# Nanobody variants against glutaredoxin-8

The target was glutaredoxin-8 from Saccharomycodaceae: MSSKLDIARDLVSKNKFFQLTAAWCPDCVYTYRIYDKFGIKSKFAFFDVADLDRRSREYQEYRDAFTKVAGGVTNLPTVFVNGKFWATEAEFLKWEKNGTLEQEFKKVGLL

The starting nanobody, numbered sequentially along its chain, was: DVQLQASGGGSVQAGGSLRLSCVASQNVSDFNTVGWYRQVPGSQRERVALILFGVLSYAGSVEGRFTISRDNAKNSIYLQMNNLKPEDSAVYYCRAKKSNEYWGQGTQVTVSS

Computed backbone of the complex, before any changes:
């Protein structure tokens, strides 16, 4: 039997671009708009916790598991690249403000 | 473009069984999330069962009675519904999701007491 932590580690490691996300999260919706603008949304594996009952033990265990994989980051979205924590919405806001979104996406192979 | 075709609904007496099927126009293994939802007129669509990156998750009201499965060779998603109750009556919709989500047209399940 695999623990939620083992599952989270596996998902992050086997998907080059992975996002822990929620459809009810405004910060996550912001990233979807960015991905659509650059035509890169299809490159991501989205683990959408809105598909889980937010009040359930299952939900909390996945949230805790992905937080551990991210080294303590609790933000949604939590974005991983090449098996490592990469960004939250805070980085995307900074890059958009500075006009460097395209550069940052190219660095990791999104563009 | 992805199309999902749901079937297998019908009328059944309480305590009976039905098996719903959903055939995808693409390889069903390409989706990270597949599932079944249901809706009664006047209510929001509710989750019944899903496979989320290979992990099974069920609504509490159907756990132990319903089983979701996927057959990649047939590009199909199934919902085996056992011990049906009148409150299970609804239109059942299948769903497949990766970066975008796709819905089937629905199939009516009617359970009479």
């Amino acid at each position: 039997m695999s623990s939620k932590l083992d599952i989270a580690r596996d998902l992050v490691s086997k998907n080059k671009f992975f996002q822990l996300t929620a459809a009810w999260c405004p910060d996550c919706v912001y990233t979807y708009r960015i991905y659509d603008k650059f035509g890169i949304k299809s490159k991501f594996a989205f683990f959408d916790v809105a598909d889980l009952d937010r009040r359930s033990r299952e939900y909390q265990e996945y949230r805790d598991a992905f937080t551990k994989v991210a080294g303590g980051v609790t933000n949604l979205p939590t974005v991983f690249v090449n098996g490592k924590f990469w960004a939250t919405e805070a980085e995307f806001l900074k890059w958009e403000k500075n006009g460097t979104l395209e550069q940052e996406f190219k660095k990791v192979g999104l563009l | 473009d992805v199309q999902l075709q749901a079937s297998g609904g019908g009328s059944v007496q309480a305590g009976g069984s039905l098996r719903l099927s959903c055939v995808a126009s693409q390889n069903v293994s390409d989706f990270n999330t597949v599932g079944w939802y249901r809706q009664v007129p006047g209510s929001q669509r509710e989750r019944v069962a899903l496979i989320l990156f290979g992990v099974l998750s069920y609504a509490g009201s159907v756990e132990g009675r319903f089983t979701i499965s996927r057959d990649n060779a047939k590009n199909s998603i199934y919902l085996q519904m056992n011990n049906l109750k009148p409150e299970d009556s609804a239109v059942y919709y299948c769903r497949a999701k990766k970066s975008n989500e796709y819905w089937g047209q629905g199939t009516q399940v009617t359970v009479s007491s």

All structures and binding outcomes described here were computed, and none was measured.

## The contacts around the target's Ala45–Asp48 strand

The first variant carried p.Phe53Arg in CDR2, where the phenylalanine had lain against a hydrophobic patch formed by target Leu11, Phe18, Ala45, Phe46 and Phe47. The mutation was predicted to stabilize the complex greatly, and this variant became the reference.

Arg53 touched only target Ala45, and binder Val55 and Ser99 lost their packing against target Ile7 and Lys41, respectively. In exchange, CDR1 engaged: its Asn32 lay against target Phe46 and hydrogen-bonded to that residue's backbone, while its Thr33 hydrogen-bonded to target Asp51. Removing the ring may have let the nanobody settle where these bonds could form.

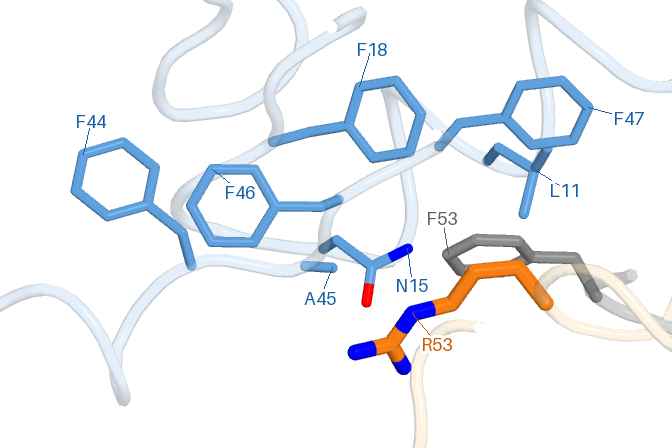
The p.Phe53Arg site, with the old side chain in gray, the new one in orange and target residues, including Leu11, Phe18 and Ala45 to Phe47, in blue. Here and below, any dashes link polar atoms that lie close in one sampled model; only those that persist from model to model count as bonds in the text.

Next, p.Thr33Arg replaced the CDR1 threonine that touched and hydrogen-bonded to target Asp51. A large destabilization was predicted, and the nanobody could not be placed reliably. Arginine complements aspartate in charge, but it was probably too long for a space that a short hydroxyl side chain already bridged.

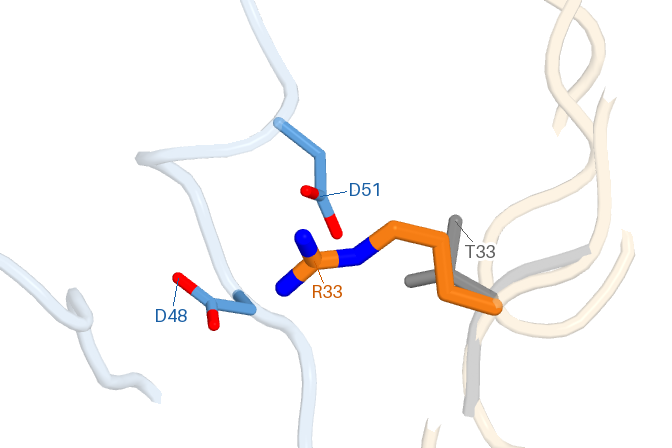
The p.Thr33Arg variant laid onto the reference pose, beside target Asp48 and Asp51.

In CDR2, p.Val55Ile added one carbon to a side chain resting on target Phe47 and Tyr62. This was predicted to destabilize the complex severely. Ile55 kept both partners and reached target Ile7, while binder Arg53 gained target Phe46 and Phe47, so the contacts did not explain the loss.

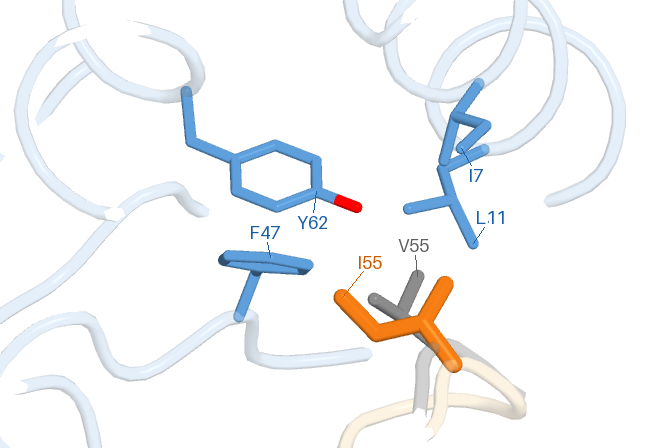
The p.Val55Ile site among target Ile7, Leu11, Phe47 and Tyr62.

The pair p.Leu50Pro/p.Val55Leu changed the same valine together with the CDR2 leucine that leaned on target Asp51. The complex was predicted to be far less stable, and no dependable binding mode emerged. Proline removes a backbone NH and may have distorted the start of CDR2, although its effect could not be separated from that of binder Leu55.

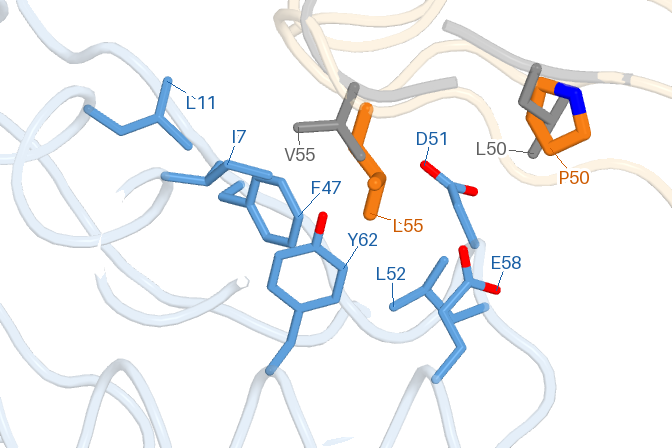
The p.Leu50Pro/p.Val55Leu variant superposed on the reference pose, with target residues including Phe47, Asp51 and Tyr62.

With p.Thr33Asn/p.Arg53Val, the binder exchanged the threonine bonded to target Asp51 and the arginine touching target Ala45. Together these were predicted to destabilize the complex. Asn33 bonded to the backbone of target Phe46, and Val53 met target Leu11 and Phe47. Binder Val55 traded target Tyr62 for Leu11, and binder Lys98 touched target Ser42 and bonded to its backbone. These additions may not have repaid the lost bond to Asp51, but neither mutation was tested alone.

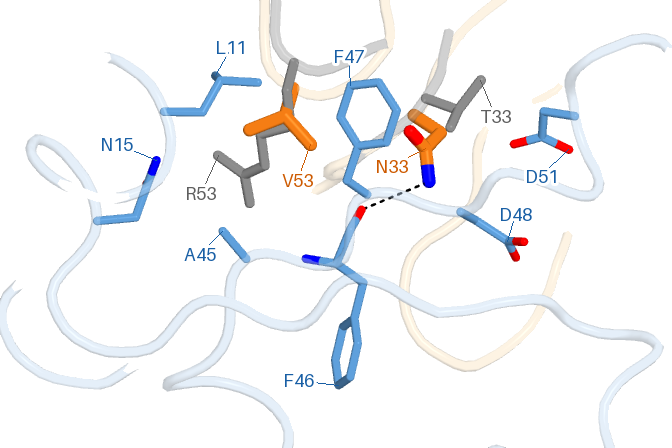
The p.Thr33Asn/p.Arg53Val sites, with target residues including Leu11, Phe46, Phe47 and Asp51.

Two tyrosines came in with p.Asn32Tyr/p.Leu50Tyr, replacing the asparagine that held the backbone of target Phe46 and the leucine beside target Asp51. The prediction was a strongly destabilized complex with no well-defined arrangement. Either ring could have crowded a closely fitted site.

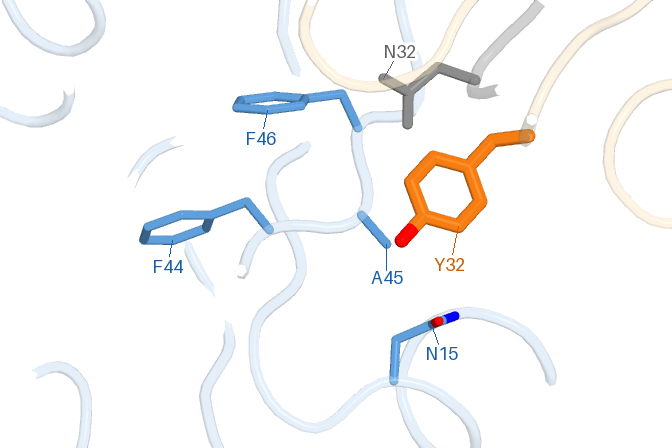
The p.Asn32Tyr mutation near target Asn15, Phe44, Ala45 and Phe46.

## CDR3 and CDR1 facing target Phe46, Asp48 and Asp51

The CDR3 mutation p.Ser99Trp enlarged a residue that only grazed target Lys41. It was predicted to destabilize the complex. Trp99 lay against target Lys41 and Phe46, and binder Arg53 again picked up target Phe46 and Phe47. The added contacts offered no clear reason for the result.

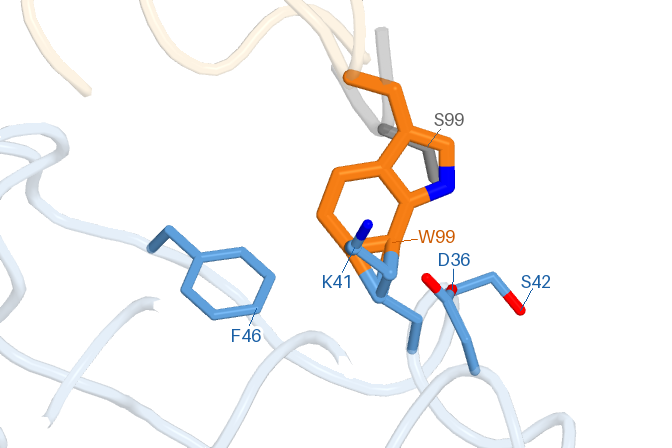
The p.Ser99Trp site with target Asp36, Lys41, Ser42 and Phe46.

In CDR1, p.Asn32Phe changed only the asparagine that lay on target Phe46 and bonded to its backbone. This was enough for a large predicted destabilization, leaving the nanobody's position uncertain. A phenyl ring cannot replace an amide's hydrogen bond, and both this variant and the earlier one carrying tyrosine were consistent with a need for a small polar residue here.

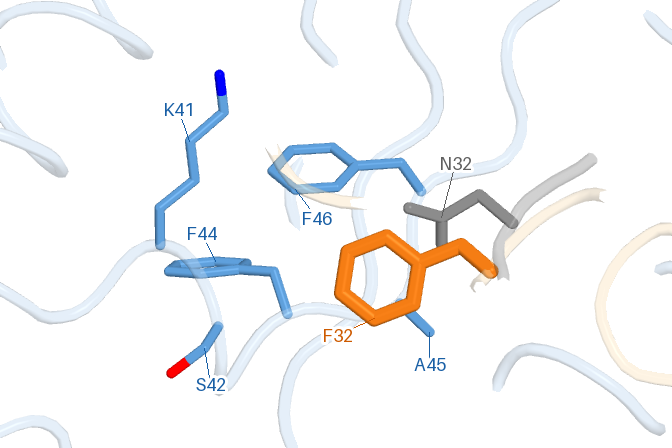
The p.Asn32Phe site with target Lys41, Ser42 and Phe44 to Phe46.

The variant p.Arg95Pro/p.Lys97Gln altered two CDR3 residues: Arg95 had formed a salt bridge with target Asp51, and Lys97 with both Asp48 and Asp51. Predicted stability fell sharply, and no trustworthy pose was found. Losing both positive charges opposite the acidic pair was a likely cause, though proline may also have disturbed the base of the loop.

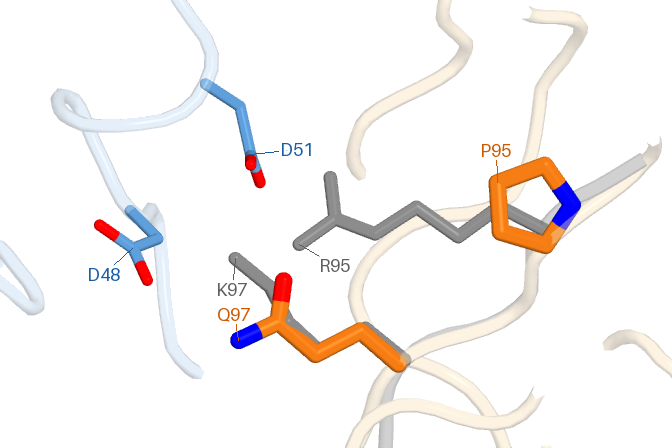
The p.Arg95Pro/p.Lys97Gln variant laid onto the reference pose, facing target Asp48 and Asp51.

## The rim of the site and CDR2 near the target's helices

In p.Val28Ile/p.Leu56Pro, the CDR1 valine had made no lasting contact with the target, and the CDR2 leucine had only brushed target Glu58. The pair was predicted to stabilize the complex, and both mutations joined Arg53 in the new reference.

Neither new side chain engaged the target more than its predecessor had. Nearby, however, binder Arg53 gained target Phe46 and Phe47, and binder Val55 exchanged target Tyr62 for Ile7. The effect was therefore probably indirect. Proline might have restrained CDR2 in a useful shape, but Ile28 could also have contributed.

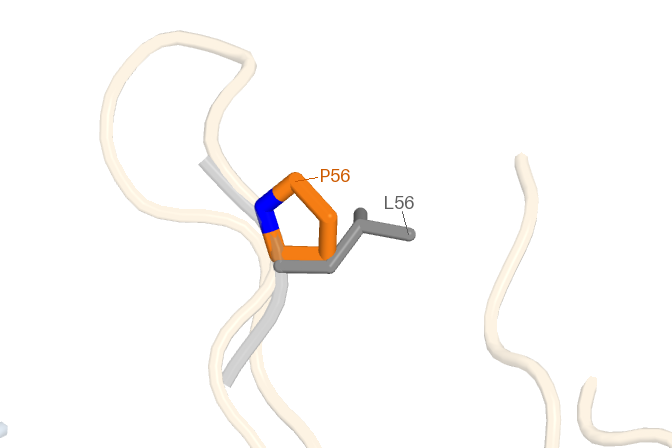
The p.Leu56Pro site, with no target residue close enough to be drawn.

On this background, p.Val55Ile replaced a valine that now sat against target Ile7 and Phe47. The mutation was predicted to destabilize the complex. Ile55 retained Ile7 but lost Phe47. Since isoleucine fared worse in both backgrounds, the site seemed to suit valine's smaller shape.

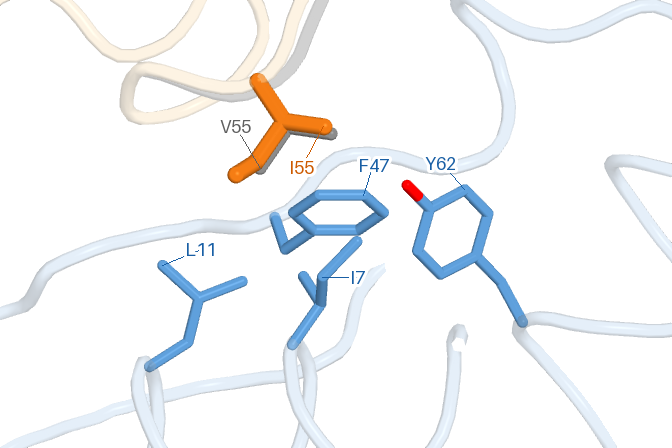
The p.Val55Ile site with target Ile7, Leu11, Phe47 and Tyr62.

The CDR2 pair p.Leu52Phe/p.Ser57Tyr replaced the binder leucine that nestled against target Phe47 and the target's own Leu52, along with the serine hydrogen-bonded to target Glu58. The complex was predicted to be heavily destabilized, and its geometry was unresolved. One or both rings may have been too bulky to let CDR2 seat.

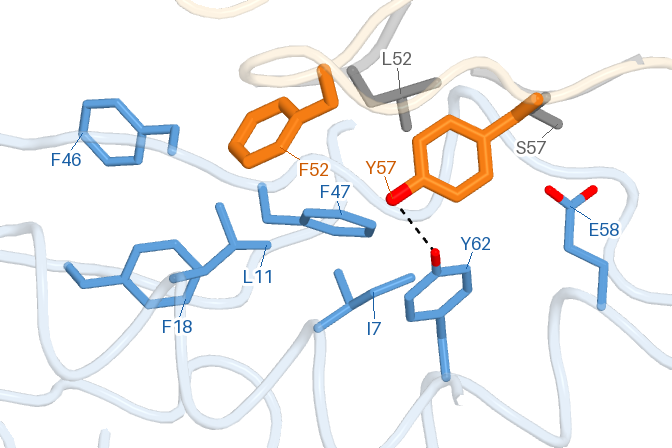
The p.Leu52Phe/p.Ser57Tyr sites, with target residues including Phe47, Glu58 and Tyr62.

Another variant, p.Asn32Arg/p.Val55Ile, changed the asparagine on the backbone of target Phe46 and the valine on target Ile7 and Phe47. It was predicted to destabilize the complex greatly, with no reliable placement of the nanobody. Ile55 alone had cost less on this reference, which suggested that the long arginine added harm, as other large residues at binder position 32 appeared to do.

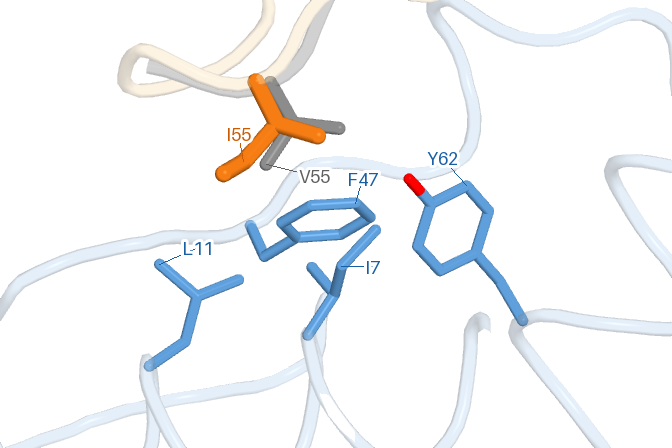
The p.Val55Ile mutation of this pair, near target Ile7, Leu11, Phe47 and Tyr62.

## CDR3, CDR2 and the target's acidic residues

The mutation p.Asn100Asp put a negative charge at a CDR3 position with no persistent target contact. Predicted stability was essentially unchanged, and the reference was kept. Asp100 found no steady partner either, so it presumably lay too far from the target's carboxylates to matter.

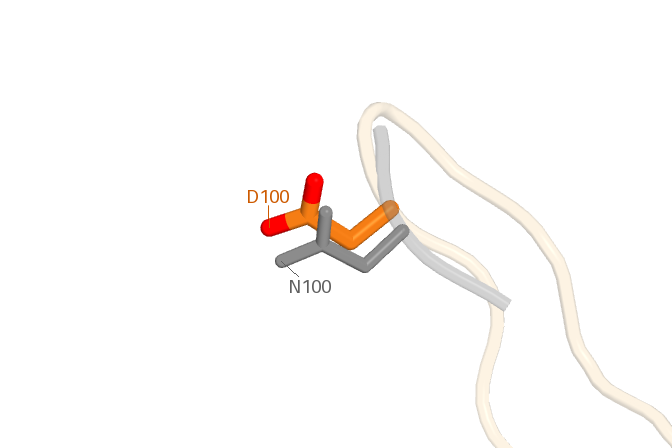
The p.Asn100Asp site, with no target residue near enough to be shown.

In p.Leu52Ile/p.Ser57Phe, the CDR2 leucine had touched target Phe47 and Leu52, and the serine had bonded to target Glu58. A large destabilization of the complex was predicted. Ile52 kept both partners, and Phe57 lay against target Leu52, Glu58 and Tyr62 without the hydrogen bond. Across the interface, binder Asn32 lost its bond to the target backbone, and binder Thr33 let go of target Asp51. The pair may have shifted the nanobody enough to loosen CDR1.

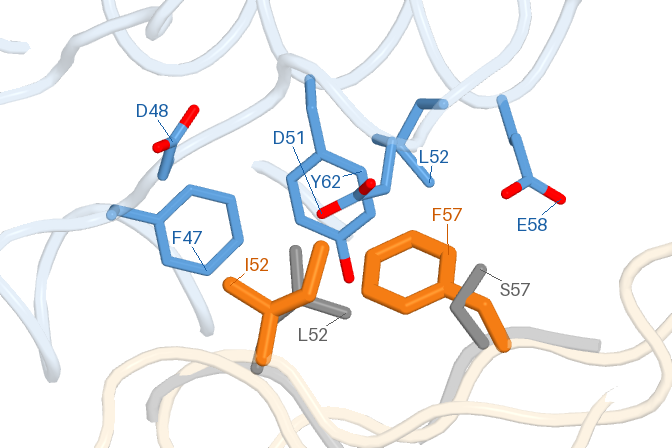
The p.Leu52Ile/p.Ser57Phe sites, with target residues including Phe47, Leu52, Glu58 and Tyr62.

The variant p.Pro56Asn/p.Arg95Gln replaced the CDR2 proline that skimmed target Glu58 and the CDR3 arginine paired with target Asp51. It was predicted to destabilize the complex strongly, and no convincing pose remained. Both variants lacking Arg95 fared badly, which pointed to its salt bridge, but each carried a second mutation, and here CDR2 may also have become more flexible.

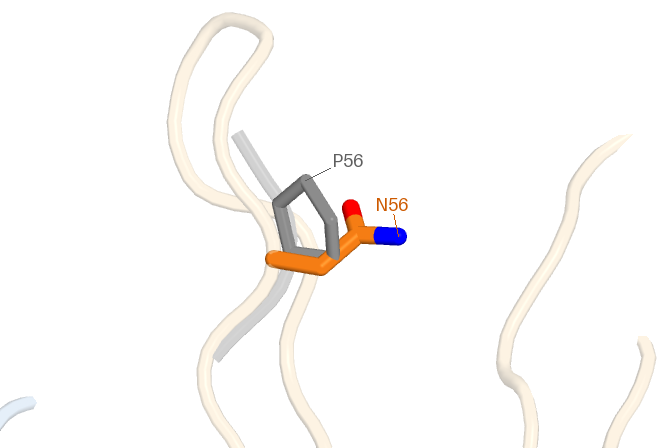
The p.Pro56Asn mutation, with the variant laid onto the reference pose and no target residue close enough to be drawn.

## The interface as a whole

The best design carried p.Val28Ile/p.Phe53Arg/p.Leu56Pro and was predicted to form a far more stable complex than the starting nanobody, with a confidently modelled interface.

Its sequence was: DVQLQASGGGSVQAGGSLRLSCVASQNISDFNTVGWYRQVPGSQRERVALILRGVPSYAGSVEGRFTISRDNAKNSIYLQMNNLKPEDSAVYYCRAKKSNEYWGQGTQVTVSS

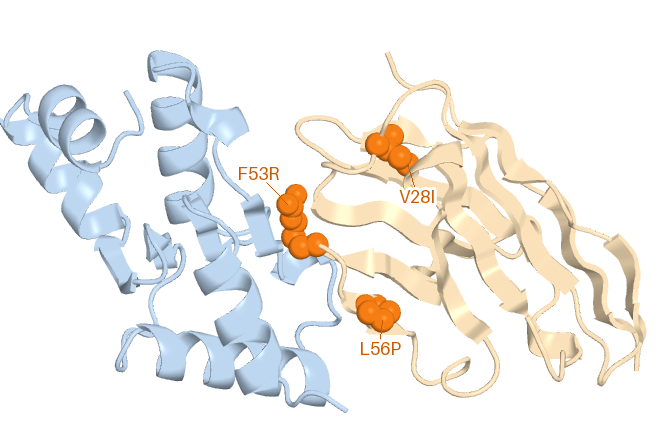
The whole final complex, with the target in pale blue, the binder in pale orange and the side chains that differ from the start as orange spheres.

The predictions favored a binder that met target Asp48 and Asp51 with positive charge, supplied by Arg95 and Lys97. They also favored short polar side chains at three binder positions: Asn32 for the backbone of target Phe46, Thr33 for target Asp51 and Ser57 for target Glu58.

The preferred packing came from modest aliphatic residues, with binder Leu50 on target Asp51, binder Leu52 on target Phe47 and Leu52, and binder Val55 on target Ile7 and Phe47. Along the target strand, arginine at binder position 53 served far better than phenylalanine, and binder Ile28 and Pro56 helped as a pair from outside the main contact surface.

The changes to avoid were larger side chains at binder positions 32, 33, 55 and 99. On the evidence of paired mutations only, the same went for aromatic rings at 50, 52 and 57, proline at 50, and removal of the charges at 95 and 97. Extra hydrophobic contact repeatedly failed to raise predicted stability, and the favored designs were those that kept the hydrogen bonds and salt bridges together.